# Swapping side chains in a minibinder against ArlR

The target is the bacterial response regulator ArlR.

Target sequence: MKKILLIEDERNLHKVLNDYLQGEEIEIISAFDGEEGIKKAKELKPDVVILDLVLPKIQGMDVLRELKKDEVTKHIPIIIFTNLHDFNAIQESVECGVNCYLLKSDYKIEDLLKRVKQVIK

Starting binder sequence: SPVAALAKRMMEVNKDVSPSIMIPILEKELEKVIKAGDNSKKAKMKKRLLRRLIKKFKEKKAQQ

This is the structural model for those sequences.
Amino acid sequence: MKKILLIEDERNLHKVLNDYLQGEEIEIISAFDGEEGIKKAKELKPDVVILDLVLPKIQGMDVLRELKKDEVTKHIPIIIFTNLHDFNAIQESVECGVNCYLLKSDYKIEDLLKRVKQVIK
Amino acid sequence: SPVAALAKRMMEVNKDVSPSIMIPILEKELEKVIKAGDNSKKAKMKKRLLRRLIKKFKEKKAQQ
């Protein structure tokens, strides 16, 4: 069973991804803020993290830095899926070693999941 | 060069972002850096990176 950690404050995205993955050998682990996301990444060791950079409590860029610094989580592939159209966020994400940077305005959920499946094999 | 290496990684990580969305992001940042008037080595390298990326995404757009 492959595990996707989705760190995203909008609950509708979690519902849509669960519906899309119904019947597949893939589980969605939900985190609705950055603090919860970091905790679950360390405890549950997902196969991939989908991270929105715009989050309550702990900002998504700080979540990214923490996950890539920590020995338990630094090797987990990270896909950024966000509405943040900011060059500095993009550049820093690349420098941290994320696998993909995807813009919600440019991508449908189905395309996101195709990319996720490519990353987790 | 460090700029070329970073540009290559940025092209790969952002390969699925359409040029029509990425080019304005890059041009807006280049404009900000130019207006700041910072002549430091760091600012010069950032401008080089941005110009290289804009060129690469414009070439990608022209091929579509």

Every structure and every change in binding described here is a computed prediction, not a measurement.

## R9V + D16R + L49F + L53N

Q: What does R9V + D16R + L49F + L53N do to the starting binder?

A: Predicted affinity falls sharply, and the variant cannot be reliably placed on the target. Binder D16 originally forms a salt bridge with target R115, while binder L53 rests against target F87. Reversing that charge and making the leucine polar could both hurt. The start remains the running best.

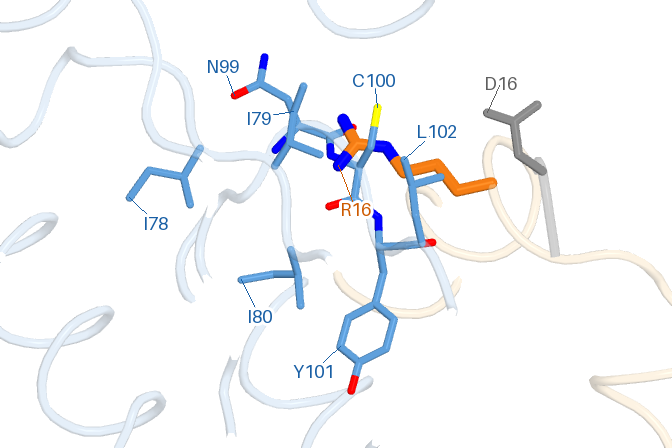
D16R overlaid on the earlier pose near target C100, Y101 and L102, with the old side chain gray, the new one orange and target residues blue. These views use one predicted model apiece and draw its polar contacts as dashes; the text goes by what most predictions agree on, which may be fewer bonds.

## V13L + N14W + L26V + L49N

Q: How does V13L + N14W + L26V + L49N fare?

A: It is far inferior by the score. Binder V13 nestles against target V94, C100 and Y101 and shares a backbone hydrogen bond with Y101. Leucine touches target V94 and N99 and lacks that bond. Binder W14 adds packing against target I90, Y101 and L103, but binder S18 loses its bond to target D106. The extra bulk may displace this stretch of backbone.

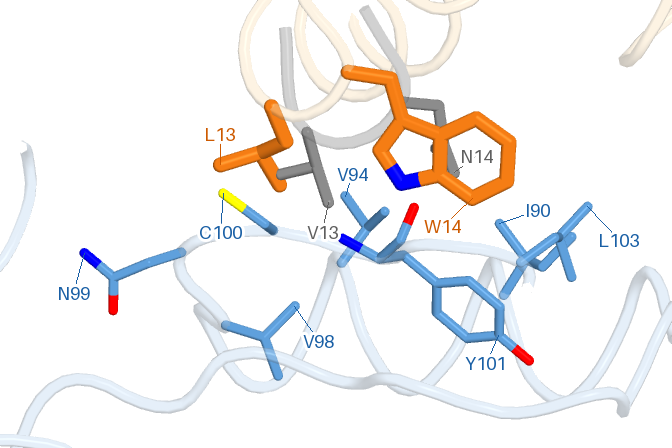
V13L and N14W beside target I90, V94, N99 and Y101.

## S18N + I21W + E29F + L50S

Q: What follows from S18N + I21W + E29F + L50S?

A: Predicted affinity decreases greatly, with no dependable model of the complex. In the running best, binder S18 and I21 meet target D106, and binder E29 and L50 flank target F87. The new rings may crowd these sites, while serine gives up leucine's nonpolar surface.

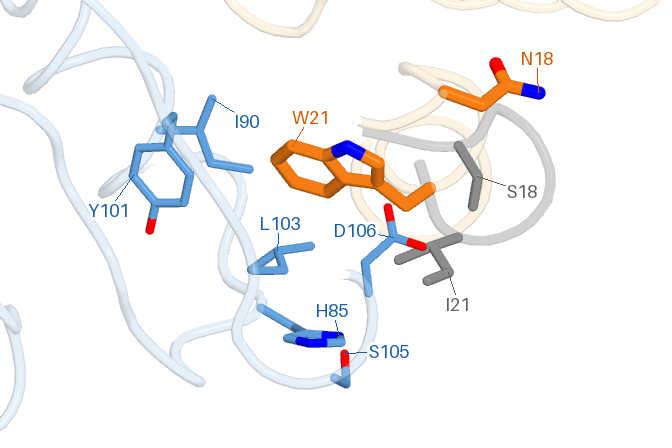
I21W and S18N superimposed on the earlier pose near target H85, L103 and D106.

## K15A + S18D + K44R + L53G

Q: Where does K15A + S18D + K44R + L53G lead?

A: To a large fall in predicted affinity. Alanine removes a positive charge near target R115, but also the lysine's packing there. Binder position 18 loses its hydrogen bond to target D106, and glycine, a poor helix former, no longer reaches target F87. Binder position 44 has no lasting target contact either way.

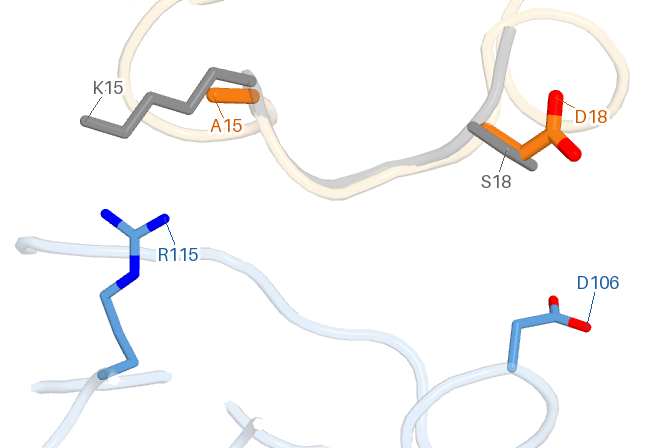
S18D and K15A with target D106 and R115.

## N14Y + V17Y + S18R + L50E

Q: What happens with N14Y + V17Y + S18R + L50E?

A: The variant is much inferior by the score, and its placement is uncertain. Binder V17 originally leans on target L103, and binder L50 on target F87. The tyrosines may be too large here, and charged glutamate is a poor substitute for leucine beside a phenyl ring.

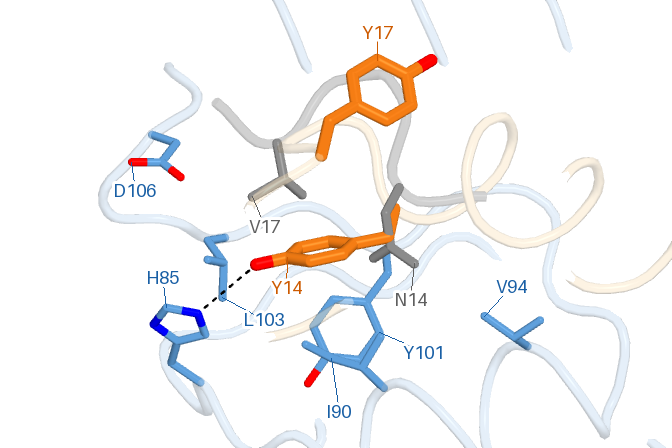
N14Y and V17Y near target I90, Y101 and L103.

## R9I + D16I + S18R + I21D

Q: How does the binder respond to R9I + D16I + S18R + I21D?

A: Its predicted affinity falls steeply, and no convincing bound arrangement emerges. Isoleucine cannot keep binder D16's salt bridge to target R115. I21D also puts an acid where the binder touches target D106, so repulsion is plausible, though this step isolates neither effect.

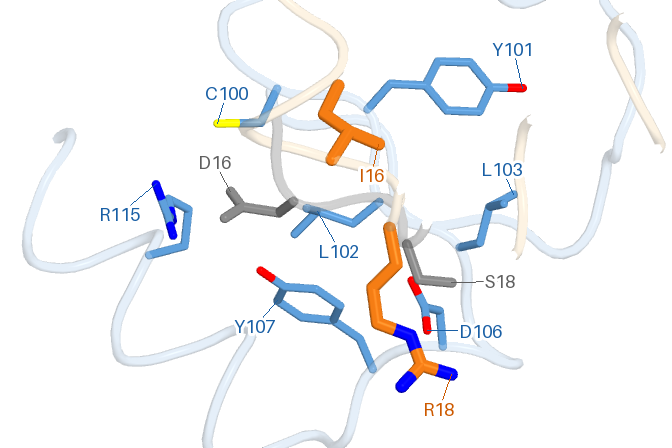
D16I and S18R laid over the earlier pose near target D106, Y107 and R115.

## K46L

Q: What does the single swap K46L do?

A: Predicted affinity decreases sharply. Binder K46, in the third helix, lies against target F87 and hydrogen bonds to target N88. Leucine keeps the packing but cannot make the bond, and binder M10, I21 and L53 lose contacts too. The site seems to suit lysine's combination of a hydrocarbon stem and a polar tip.

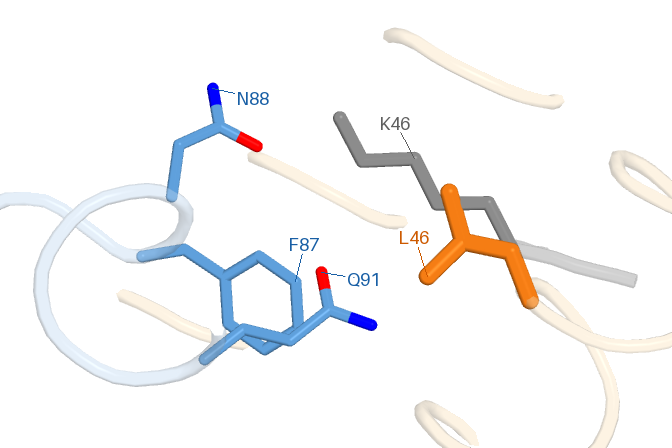
K46L beside target F87, N88 and Q91.

## N14T

Q: How does N14T compare with the running best?

A: Predicted affinity rises, and this variant becomes the running best. Like the asparagine, threonine in the binder's first helix only grazes target I90 and Y101. The gains appear elsewhere: binder R9 settles against target V94, and binder E29 hydrogen bonds to target N88. The effect is probably indirect, perhaps a small shift in how the binder sits.

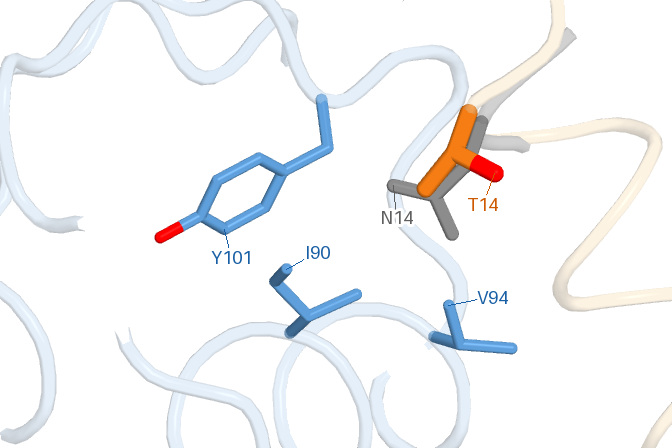
N14T near target I90, V94 and Y101.

## K15Y + D16Q + I25A + L49V

Q: With T14 in place, what comes of K15Y + D16Q + I25A + L49V?

A: The result is far inferior by the score. In the binder's loop, Q16 touches target L102, Y107 and R115, but a neutral amide cannot form the salt bridge. Binder A25 gives up isoleucine's packing against target H85 and F87, and binder E29 loses its bond to target N88. These losses may outweigh the new loop contacts.

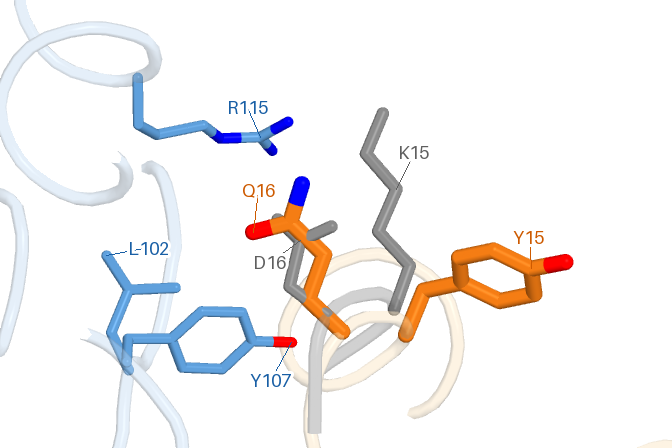
D16Q and K15Y with target L102, Y107 and R115.

## S18D

Q: What does S18D do alone?

A: Predicted affinity is essentially unchanged, and the running best keeps serine. Aspartate preserves the backbone hydrogen bond to target D106, but trades serine's additional bond for a nearby like charge. This suggests that the backbone matters more here, and that the earlier fall involving S18D depends on its companion swaps.

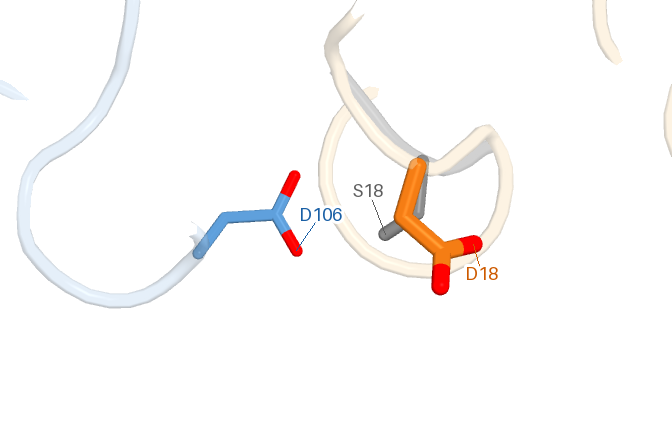
S18D next to target D106.

## V13M

Q: What is the effect of V13M?

A: Predicted affinity falls a long way. Methionine keeps valine's contacts, including the backbone bond to target Y101, and also reaches target I90, S93 and V98. The contacts alone do not explain the fall. A long, flexible side chain may fit this spot only with strain.

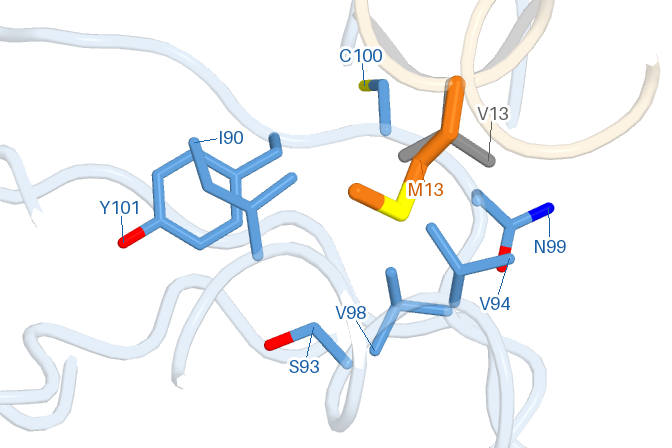
V13M among target I90, S93, V94, V98 and Y101.

## M10T + V13Y + V17N + K32S

Q: How does M10T + V13Y + V17N + K32S turn out?

A: It is greatly inferior by the score. Binder M10 spans target F87, I90, Q91 and V94, whereas threonine merely brushes that helix. Binder Y13 keeps the backbone bond to target Y101 but loses the packing against it. Binder N17 adds hydrogen bonds to the backbone of target Y101 and L103, apparently too little compensation. Binder position 32 stays off the interface.

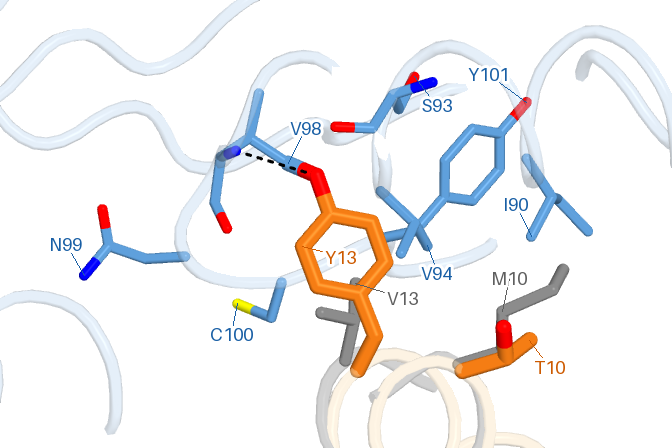
V13Y and M10T near target I90, V94, N99 and Y101.

## T14V + I21L + M22F + L50Y

Q: What does T14V + I21L + M22F + L50Y bring?

A: A large decrease in predicted affinity. Binder L21 gains contact with target H85, and binder F22 and Y50 both touch target F87. However, binder K46 loses its packing on that ring, and binder E29 its bond to target N88. The new aromatics may push useful neighbours aside.

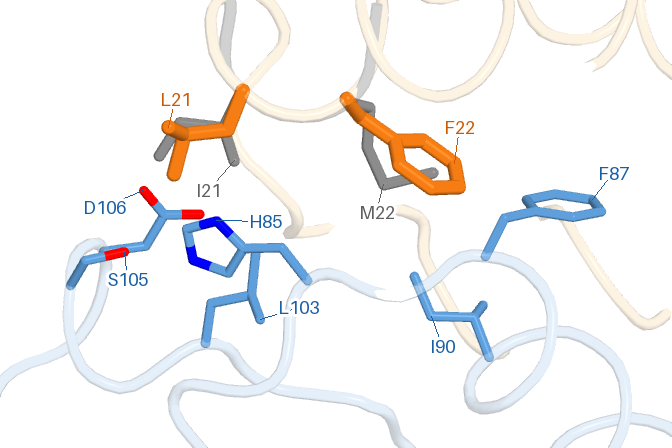
I21L and M22F with target H85, F87, I90 and D106.

## L6M + M10I + L26F + M45R

Q: What happens with L6M + M10I + L26F + M45R?

A: Predicted affinity increases, and all four swaps join the running best. Binder M6 lies against target E95, which leucine only skims, while binder I10 retains methionine's contacts with target F87 and V94. Binder F26 offers target F87 an aromatic partner, and binder R45 has no stable target contact.

Nearby, binder L49 now reaches target F87, and binder I25 takes over from M22 against target I90. A closer fit along this target helix is a reasonable explanation, but no single swap can take the credit.

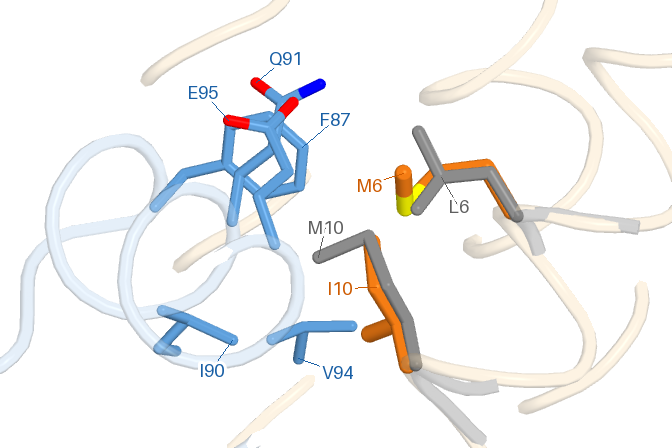
M10I and L6M beside target F87, V94 and E95.

## V13G + K15E + S18H + E29N

Q: How does V13G + K15E + S18H + E29N fare?

A: Predicted affinity falls heavily, leaving no trustworthy bound structure. Binder E15 could in principle attract target R115. Yet glycine removes the side chain that fits against target V94 and Y101, and asparagine may be too short to replace binder E29 at target N88.

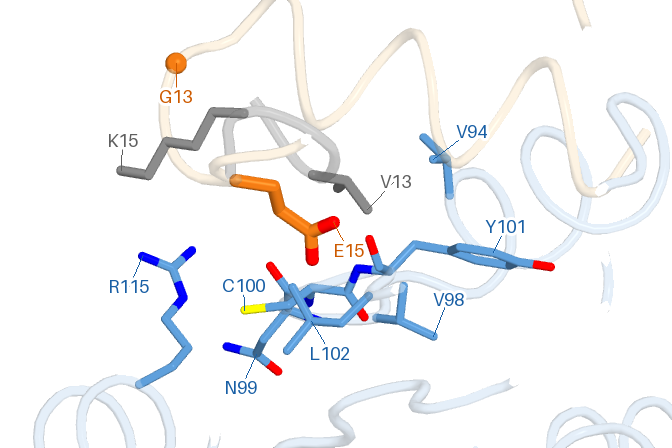
V13G and K15E overlaid on the earlier pose near target V94, Y101 and R115.

## L49W

Q: What does L49W change?

A: It makes the design far inferior by the score. Leucine in the binder's third helix touches target F87, whereas tryptophan lies against target Q91. Binder E29 also loses its bond to target N88, and binder I25 its contact with target D86. The large ring probably disturbs the cluster around target F87.

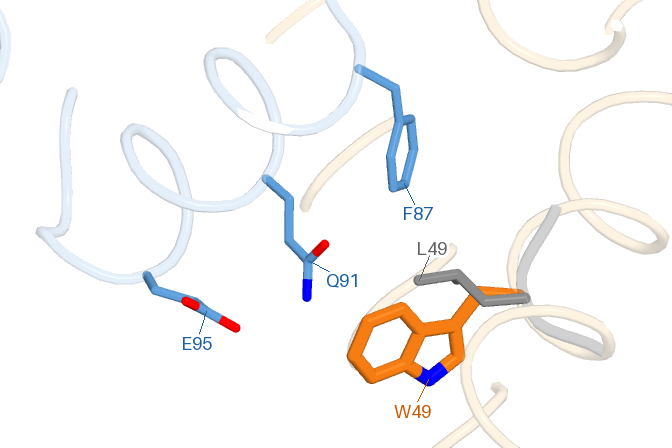
L49W with target F87, Q91 and E95.

## P2A

Q: What is the outcome of P2A?

A: Predicted affinity holds about level, so the swap is not kept. Neither proline nor alanine at the start of the binder's first helix makes lasting contact with the target.

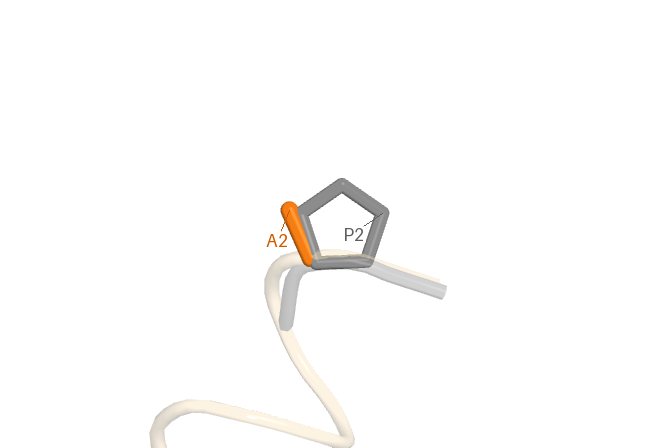
P2A, with no target residue close enough to draw.

## What ArlR wants from a binder

The best design overall carries L6M + M10I + N14T + L26F + M45R. It is far superior to the start by the score, and its interface is confidently predicted.

Final binder sequence: SPVAAMAKRIMEVTKDVSPSIMIPIFEKELEKVIKAGDNSKKAKRKKRLLRRLIKKFKEKKAQQ

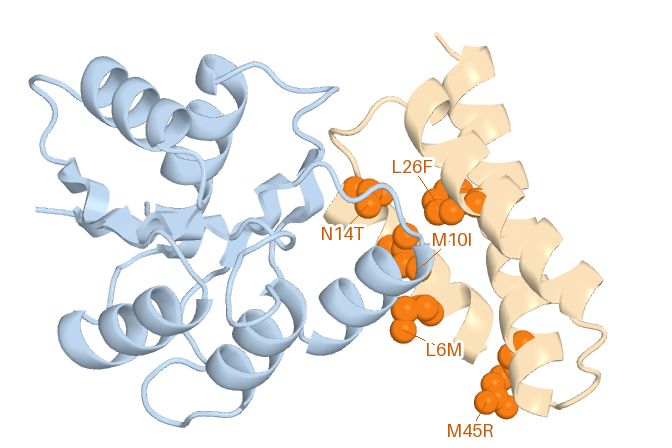
The final complex, with the target pale blue, the binder pale orange and side chains that differ from the start as orange spheres.

The predictions favor a largely nonpolar cradle for target F87, built from binder I10, I25, F26, L49, L50 and L53. At its rim, binder E29 and K46 touch the ring while hydrogen bonding to target N88, so long side chains with polar ends appear to suit these positions.

Against target V94, C100 and Y101, they favor compact valine at binder position 13, with its backbone bond intact and threonine beside it. In the loop, they favor an acid at binder position 16 facing target R115, although that position only changes alongside others. Binder position 18 accepts serine or aspartate while its backbone bond to target D106 holds.

The predictions disfavor enlarging binder V13, putting tryptophan at position 49 and removing the polar tip of K46. Combinations that shrink the cradle's side chains or make them polar also lower predicted affinity. Extra contacts alone are a poor guide, since V13M touches more of the target and is still far inferior by the score.